Student: The target is the HPt domain-containing protein from Marispirochaeta aestuarii: METPFNQSMLQEIYEGDTDLFMELMEMVQNRVFDDMEEIRTLIRRNEHRQLRHKVHQTKSMLVSIAAGPSVSAAENLEAAVREGRDAEYSSLFSSLVFEIRALIAYYKEGNWRSHF
The starting antibody Fv, numbered sequentially along its heavy (HC) and light (LC) chains, is: VH: DVQLQESGPSLVKPSQTLSLTCSVTGDSKSSGRWSWIRKFPGNRLEYMGYVSYRDRIYYNPSLKSRISITRDTSKNQYYLDLNSVTTEDTATYYCANRRTEYWGQGTLVTVSA VL: DIVLTQSPATLSVTPGNSVSLSCRASQSVLVFLHWYQQKSHESPRLLIKFALLPESGIPSRFSGSGSGTDFTLSINSVETEDFGMYFCQQALSPDRTFGGGTKLEIK

Structure prediction before any mutation:
Amino acid sequence: METPFNQSMLQEIYEGDTDLFMELMEMVQNRVFDDMEEIRTLIRRNEHRQLRHKVHQTKSMLVSIAAGPSVSAAENLEAAVREGRDAEYSSLFSSLVFEIRALIAYYKEGNWRSHF
Amino acid sequence: DVQLQESGPSLVKPSQTLSLTCSVTGDSKSSGRWSWIRKFPGNRLEYMGYVSYRDRIYYNPSLKSRISITRDTSKNQYYLDLNSVTTEDTATYYCANRRTEYWGQGTLVTVSA
Amino acid sequence: DIVLTQSPATLSVTPGNSVSLSCRASQSVLVFLHWYQQKSHESPRLLIKFALLPESGIPSRFSGSGSGTDFTLSINSVETEDFGMYFCQQALSPDRTFGGGTKLEIK
Repeated sequence: METPFNQSMLQEIYEGDTDLFMELMEMVQNRVFDDMEEIRTLIRRNEHRQLRHKVHQTKSMLVSIAAGPSVSAAENLEAAVREGRDAEYSSLFSSLVFEIRALIAYYKEGNWRSHF
Repeated sequence: DVQLQESGPSLVKPSQTLSLTCSVTGDSKSSGRWSWIRKFPGNRLEYMGYVSYRDRIYYNPSLKSRISITRDTSKNQYYLDLNSVTTEDTATYYCANRRTEYWGQGTLVTVSA
Repeated sequence: DIVLTQSPATLSVTPGNSVSLSCRASQSVLVFLHWYQQKSHESPRLLIKFALLPESGIPSRFSGSGSGTDFTLSINSVETEDFGMYFCQQALSPDRTFGGGTKLEIK
């Protein structure tokens, strides 16, 4: 299994500043699950334009913390929304939620520090 | 906390080299990146470039042939050289840390005949 | 090159009122967008980093929003010490481009 963070991207963005990374991770933790509930609601209501925007915003936040697997899951959902592949939304959203939870669990364990 | 202070001449003649020093005190930064930024009359800011602790360098392409940013780690000092200045280089020059959280006070440099 | 366009160029406000300052990027900068305040004769002061995250010690009346290309700095209940210049800066590319600024002045 890949680690939830892309090491080379972490080093490029943060350049060893773990305090800054921790500040961004705090922002992500405070927002990301509310974002996931909003995405779930938009999928259920079939609101494609708003769903497209919200998935894109979530992806941008995940890129800022170099969350490789979560970014890939968000890209897959974003592409499905862009192409109108409605049958895939629920499955791709579940994959995104899974990767975000794995990311946060890994972060709380502290082993991410080895990437700095 | 970190303190930054710019020093150098306040007046430079056209075609000369503008040379400024940034002195850093309060905390040593072994992995830091130090930037130069300038503010023109009319409140336009321009990011000029940086040097890092491993001497990685970035120069703004608009200045690339004229700019040199260097450091002396033993003195905790960072230097800006801007060659062949014109009156358009008149600005307040700032040094700042990697995140631009801490800025020096700035030094006004006038380029005039 | 990433160009940042700030609007309006000047914003006149009576203290106590709320304002929003706009920064638009010519291409996506994700959340890599910072906001600065610069008062007369002072150095720039970092207010909001990564579009959303207030710097330590910044009053709670300042907030940031947006991602991608459209960003907003909001000031709830402007105070007299808030007048001055406000700049956005993208931090996605090494150019670290600044916007042209918005002057916040007393009405």

Tutor: Every structure and binding outcome here is a computed prediction, not a measurement.

Student: With HC R98->Y and LC K49->S, is binding tightened or loosened?

Tutor: Loosened, the prediction suggests. HC R98, in CDR-H3, forms a salt bridge with target D17 and hydrogen-bonds to the backbone of target Y14 and E15. Framework residue LC K49 pairs with target E23. The mutant has no reliable placement, plausibly because both swaps remove positive charges facing acids. The starting design remains the baseline.

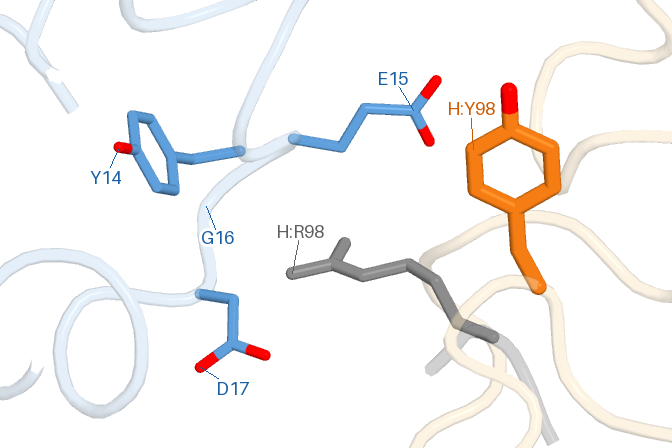
HC R98->Y near target Y14, E15 and D17, with the old side chain gray, the new one orange and target residues blue. Each close-up shows one of several predicted models, with close polar atoms joined by dashes; some don't hold up in repeat predictions, and the text doesn't count them.

Student: What is the expected outcome of HC R98->Q with LC F50->M?

Tutor: Likely comparable to the baseline, which stays. HC Q98 makes no lasting contact, though HC R99 now also rests against target D17, perhaps compensating. In CDR-L2, LC F50 covers target L20 and L24, whereas methionine, still hydrophobic, keeps only L24.

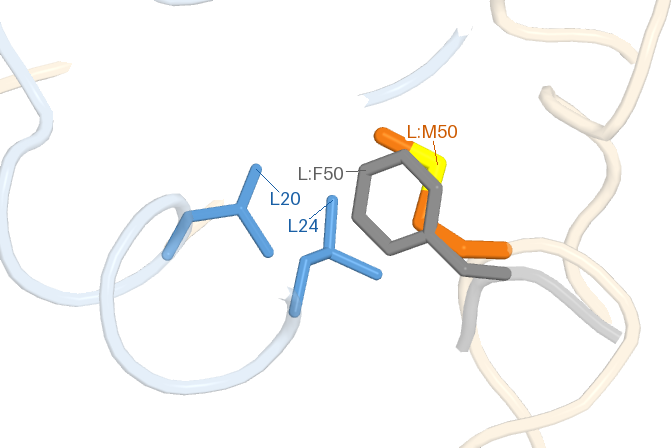
LC F50->M beside target L20 and L24.

Student: Where does LC F32->L with LC F50->R fall: stronger binder, weaker binder or no change?

Tutor: A weaker binder, as predicted, so neither swap is kept. LC F32, in CDR-L1, loses the ring that meets target I13, while LC R50 brings a charge where phenylalanine met the target's leucines. Either could spoil the hydrophobic fit, but the mutant's placement is too uncertain to tell.

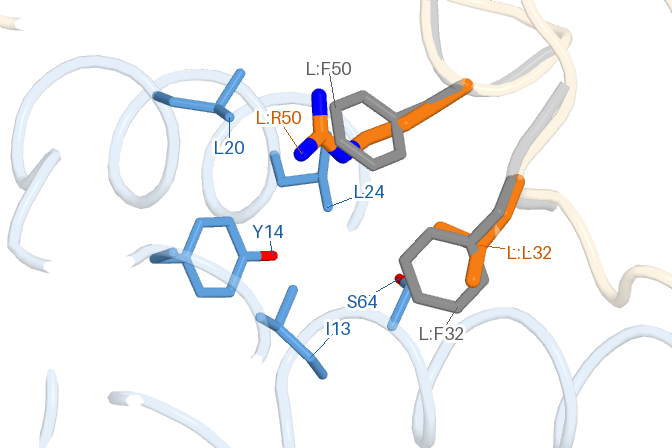
LC F50->R and LC F32->L, overlaid on the earlier pose, with target I13, L20 and L24.

Student: Is LC F32->H with LC L53->R affinity-enhancing, affinity-reducing or neutral?

Tutor: Affinity-reducing in the model, and set aside. Histidine is a more polar partner for target I13, and arginine replaces the CDR-L2 leucine lying against target E23 and L24. Lost hydrophobic contact is a reasonable guess, though no dependable pose emerges.

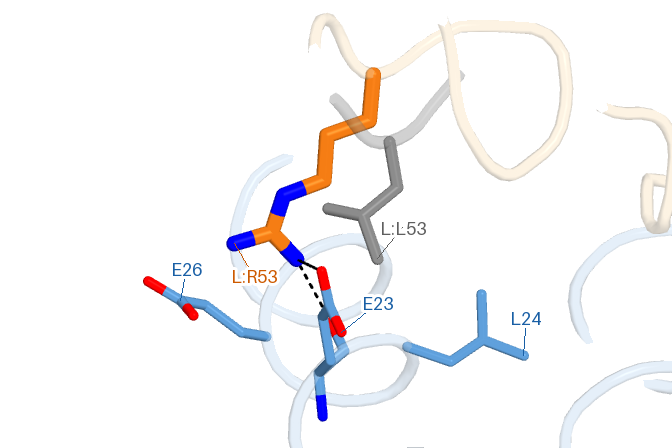
LC L53->R near target E23, L24 and E26.

Student: Is binding preserved with HC R33->D and LC V31->P?

Tutor: No, it is predicted to fall, and the baseline holds. HC R33, in CDR-H1, pairs with target E15, which aspartate could repel. LC V31, in CDR-L1, sits against target S60 and S64, and proline restricts its backbone. The mutant's new contacts cannot be established.

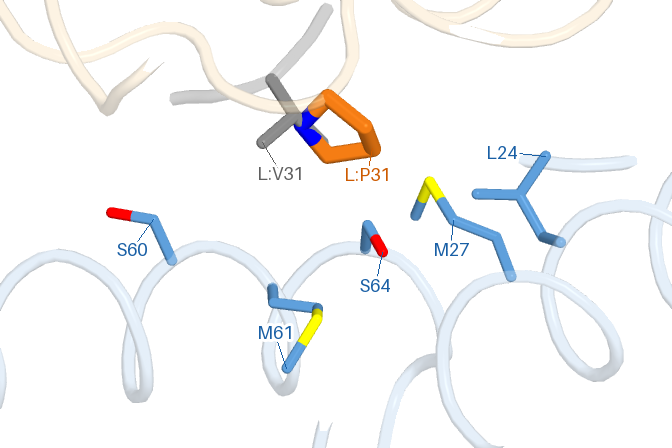
LC V31->P near target S60, M61 and S64.

Student: Do LC L30->G and LC F50->W tighten or loosen binding?

Tutor: Seemingly neither, in the prediction, so both are dropped. LC G30 gives up leucine's contact with target V63 and only grazes S60 and S64. The larger LC W50 spans target L20, E23 and L24. As the pose shifts, HC Y50 gains a hydrogen bond to target E15 and LC L53 leaves target E23. Gains and losses may cancel.

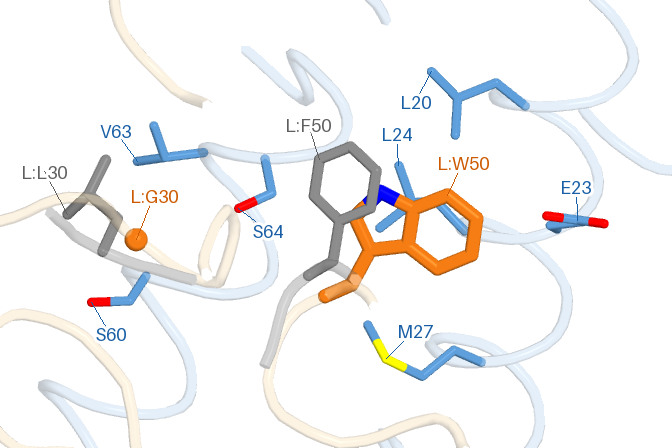
LC F50->W and LC L30->G with target L20, E23, L24 and V63.

Student: What should we expect from HC S31->R?

Tutor: Binding likely similar to the baseline's, so serine stays. This CDR-H1 residue only brushes target E15, and arginine merely skims E15, G16 and F116. It forms no salt bridge, while HC R98 loses its own with target D17.

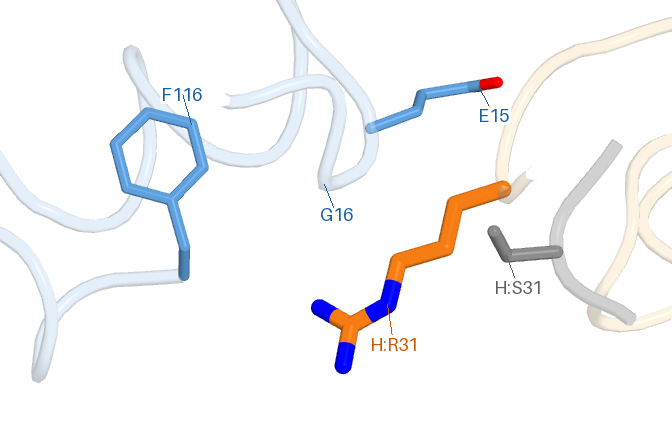
HC S31->R near target E15, G16 and F116.

Student: Is LC V31->P alone stronger, weaker or unchanged?

Tutor: No change is predicted, and it is not adopted. Proline keeps target S64 but loses S60. HC R99 gains a salt bridge to target E15 and cedes target L20 to LC K49, while HC R98 loses its bridge to target D17. Since proline is tolerated here, HC R33->D probably drove the earlier pair's decline.

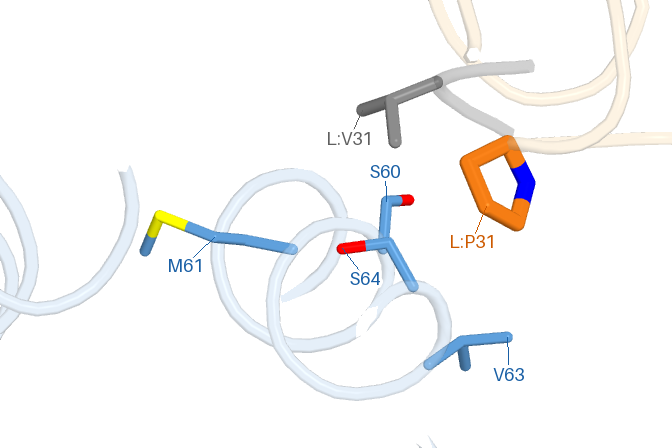
LC V31->P beside target S60 and S64.

Student: How would you categorise HC R99->Y with LC P94->K?

Tutor: Strongly affinity-enhancing by prediction, making this the new baseline. HC Y99 gives up arginine's salt bridge to target D17 but still lies against L20, a good partner for a ring. CDR-H1 also engages: HC S31 meets target G16, while HC G32 and R33 hydrogen-bond to the backbone of target E15 and E12, respectively. LC residue 94, in CDR-L3, has no persistent contact before or after. This pair alone cannot assign the credit.

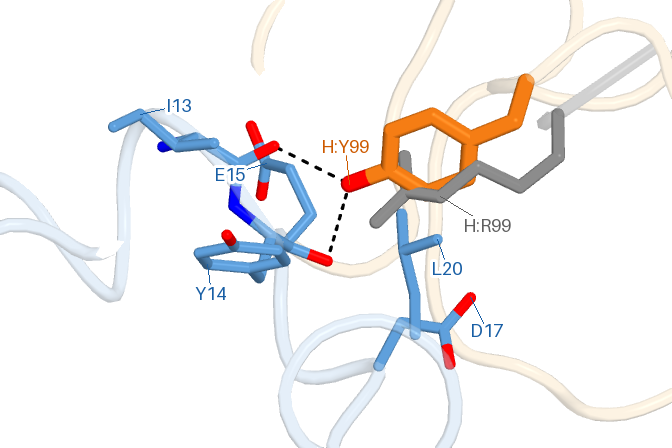
HC R99->Y with target E15, D17 and L20.

Student: Does binding survive LC L52->R with LC L53->V?

Tutor: No, the predicted loss is large, and both are discarded. LC L52 lies against target M27, and LC L53 against target E23 and L24. Adding charge at one and shortening the other may disrupt CDR-L2's fit on this helix, although no trustworthy pose is available.

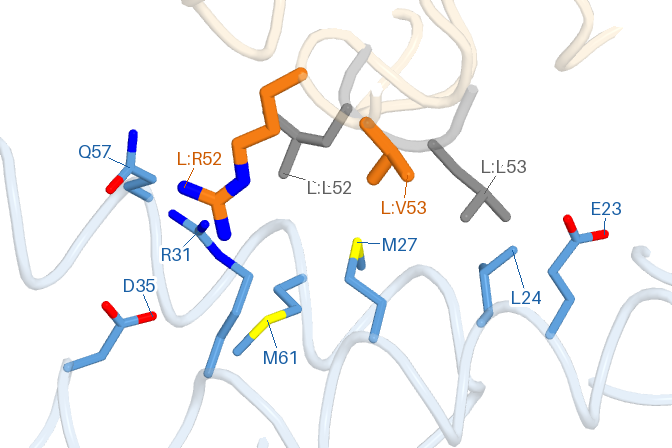
LC L52->R and LC L53->V near target E23, L24, M27 and R31.

Student: With HC Y99->A and LC L30->T, is binding tighter or looser?

Tutor: Looser, by the look of the model, so the baseline stands. HC A99 scarcely reaches target L20, and LC T30 trades leucine's contact with target S60 and V63 for a faint touch on V63. LC S67 gains a hydrogen bond to target H56, but HC R54, LC F50 and LC L52 lose target Q11, L20 and M27, respectively. The smaller side chains probably leave gaps.

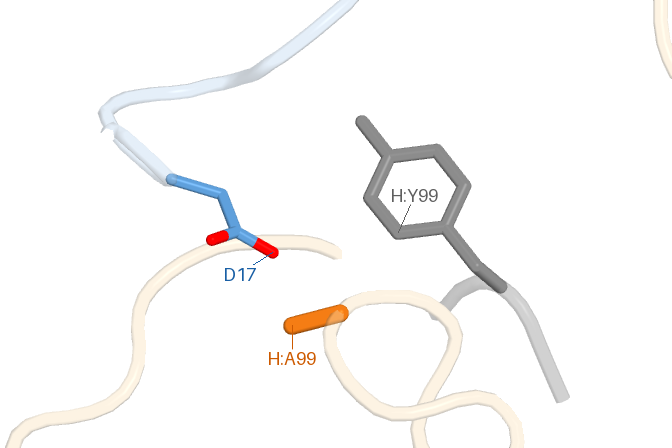
HC Y99->A near target D17, with the old binder overlaid on the new pose.

Student: What is expected of HC Y99->R by itself?

Tutor: Likely impaired binding, so tyrosine stays. Arginine keeps target L20 and forms salt bridges with D17 and E23, yet the pose shifts and the recently gained CDR-H1 contacts vanish. With LC K94 still present, this isolates a benefit from tyrosine, perhaps in how it seats the neighbouring loop.

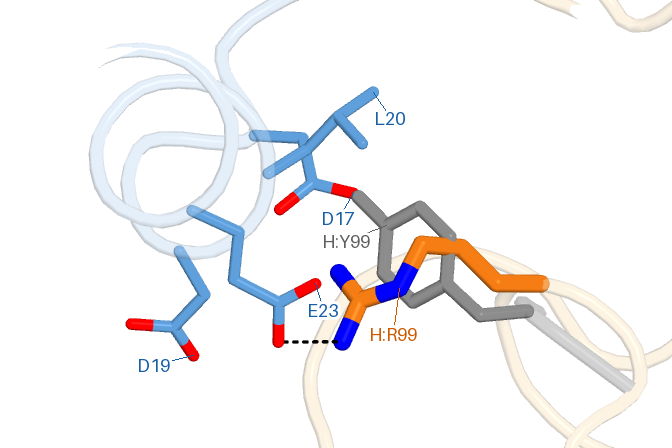
HC Y99->R with target D17, L20 and E23, the old binder overlaid on the new pose.

Student: Is HC R98->L with HC Y99->R stronger, weaker or unchanged?

Tutor: Predicted to be much weaker, and not kept. In a different pose, HC R99 abandons target L20, lies against E23 and pairs with E26. HC L98 just grazes target E23. Although HC R98 has no stable contact in the baseline, replacing it seems to deepen the loss, for reasons the contacts leave unclear.

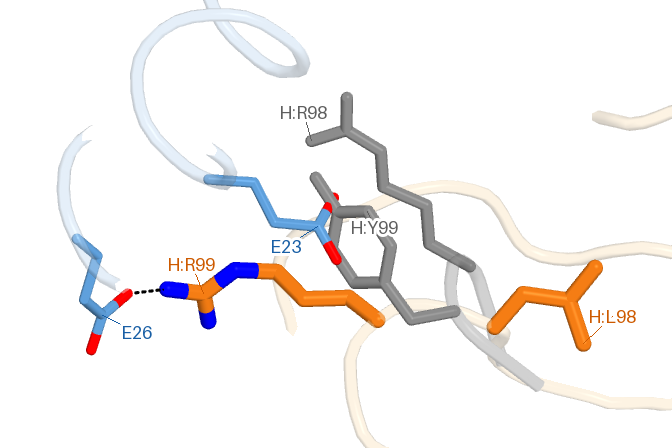
HC Y99->R and HC R98->L near target E23 and E26, the old binder overlaid on the new pose.

Student: Which category fits HC S52->W with HC R54->M?

Tutor: Affinity-enhancing by a wide predicted margin, so this becomes the baseline. In CDR-H2, HC S52 hardly reaches target E15, whereas tryptophan lays its broad ring against D17. HC M54 gives up arginine's hydrogen bond to target Q11. The pose shifts, and CDR-H1 exchanges its G16, E15 and E12 contacts for a hydrogen bond from HC S31 to target D19 and a salt bridge from HC R33 to target D17. LC V31 gains a backbone hydrogen bond to target S64. Neither swap can be credited separately.

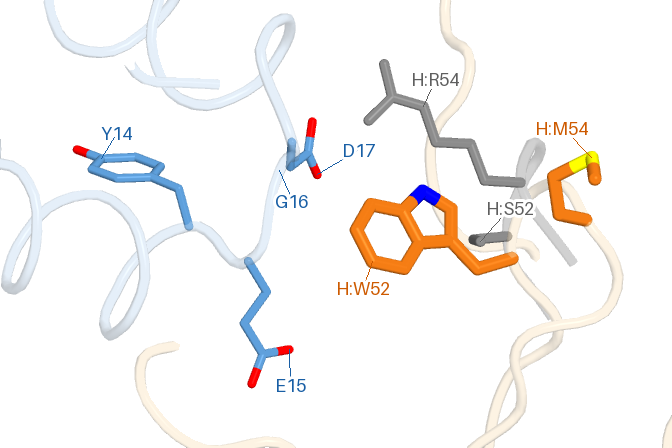
HC S52->W and HC R54->M near target E15 and D17, the old binder overlaid on the new pose.

Student: Is binding preserved with LC V31->A and LC L52->F?

Tutor: No, it drops sharply in the prediction, and the baseline is unchanged. LC A31 keeps target S60 but loses the bond to S64, and LC residue 52 moves from target R31 to M27. The shifted pose adds contacts for LC F32 and L53, but breaks the heavy chain's links to target D17 and D19 through HC S31, R33 and W52. Light-chain swaps can apparently unsettle the other chain.

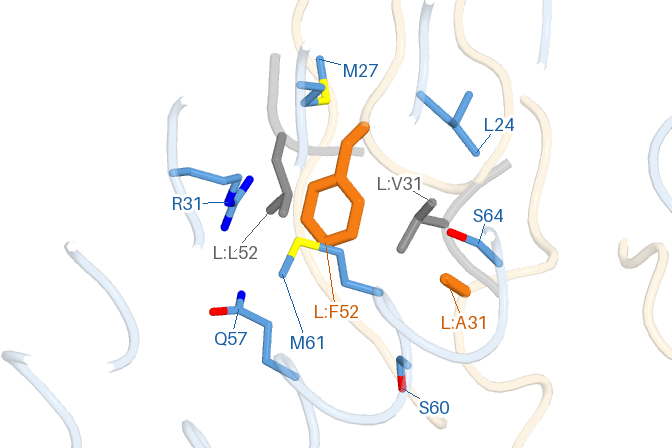
LC V31->A and LC L52->F with target M27, R31, S60 and S64.

Student: Does HC E101->Y tighten or loosen binding?

Tutor: It tightens it, according to the model, and we carry it forward. This CDR-H3 glutamate has no regular partner, while tyrosine rests against target E23 and hydrogen-bonds to it. Removing a negative charge near that acid may help too. The gain comes despite HC S31 losing its bond to target D19.

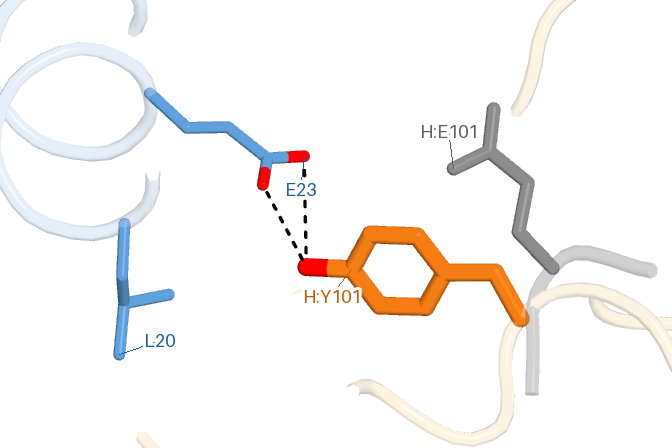
HC E101->Y beside target L20 and E23.

Student: What is the expected result of HC W52->Y with LC L52->F?

Tutor: Likely weaker than the baseline, which is retained. The smaller HC Y52 makes only glancing contact with target D17. LC F52 keeps target R31 but exchanges Q57 for M27, and LC V31 loses target M61. Either swap could be responsible.

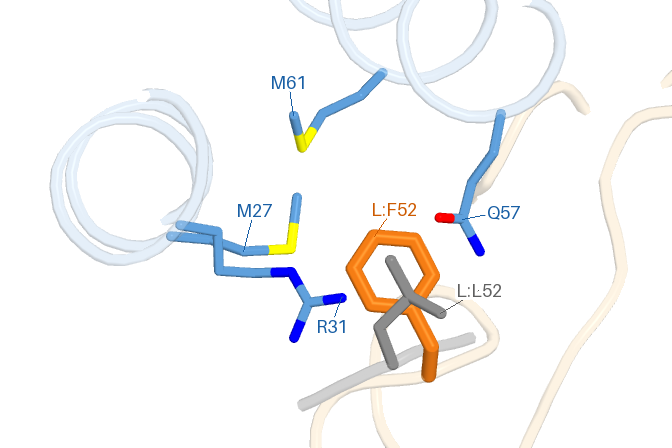
LC L52->F with target M27, R31 and Q57.

Student: Is HC S30->Y with LC F32->I stronger, weaker or unchanged?

Tutor: A far weaker binder, as modelled, so neither stays. HC residue 30 makes no sustained contact either way. LC F32 nestles among target I13, Y14, L24 and S64, whereas isoleucine only brushes I13. The lost ring is the likelier cause, though it is not isolated.

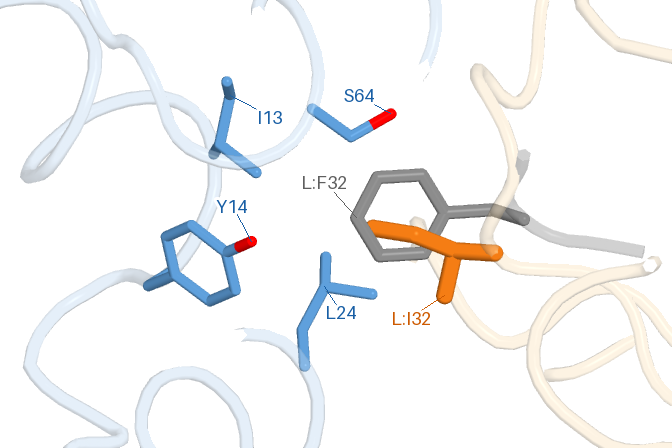
LC F32->I with target I13, Y14, L24 and S64.

Student: Which design comes out best overall?

Tutor: The one carrying HC S52->W, R54->M, R99->Y and E101->Y with LC P94->K. It has a confidently modelled interface and is predicted to bind far better than the start: VH: DVQLQESGPSLVKPSQTLSLTCSVTGDSKSSGRWSWIRKFPGNRLEYMGYVWYMDRIYYNPSLKSRISITRDTSKNQYYLDLNSVTTEDTATYYCANRYTYYWGQGTLVTVSA VL: DIVLTQSPATLSVTPGNSVSLSCRASQSVLVFLHWYQQKSHESPRLLIKFALLPESGIPSRFSGSGSGTDFTLSINSVETEDFGMYFCQQALSKDRTFGGGTKLEIK

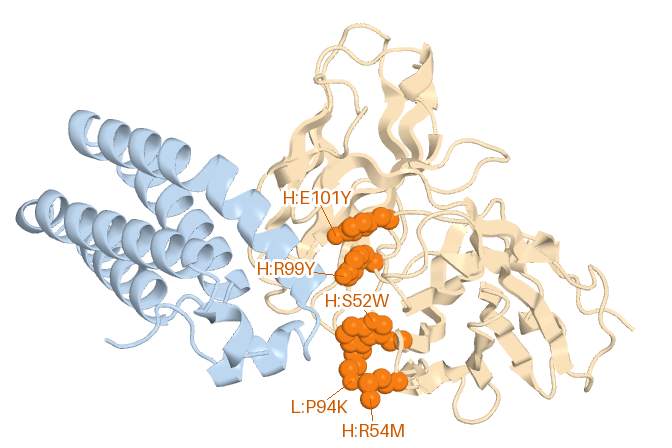
The final complex, with the target pale blue, the binder pale orange and side chains that differ from the start as orange spheres.

Student: What does this target want from a binder?

Tutor: The predictions favor hydrophobic cover for its helices: aromatic LC F32 against target I13, Y14 and L24, and LC F50 against target L20 to M27, where tryptophan or methionine also seems tolerable. Around them, aliphatic LC L30 and V31 cover target S60 to S64, LC L52 meets target R31 and Q57, and LC L53 meets target M27.

At the target's acids, they favor large rings able to hydrogen-bond: HC W52 and Y99 at D17, and HC Y101 at E23. Positive charges complete the final interface, with HC R98, LC K49 and LC K94 pairing with target D19, E23 and E15, respectively, and HC R56 bonding to the E15 backbone.

They argue against acid at HC 33 and against choosing arginine over tyrosine at HC 99 for its salt bridges. Replacing LC F32 or L52, or putting arginine at LC 50 or 53, also looks unfavorable, though that evidence comes only from paired swaps.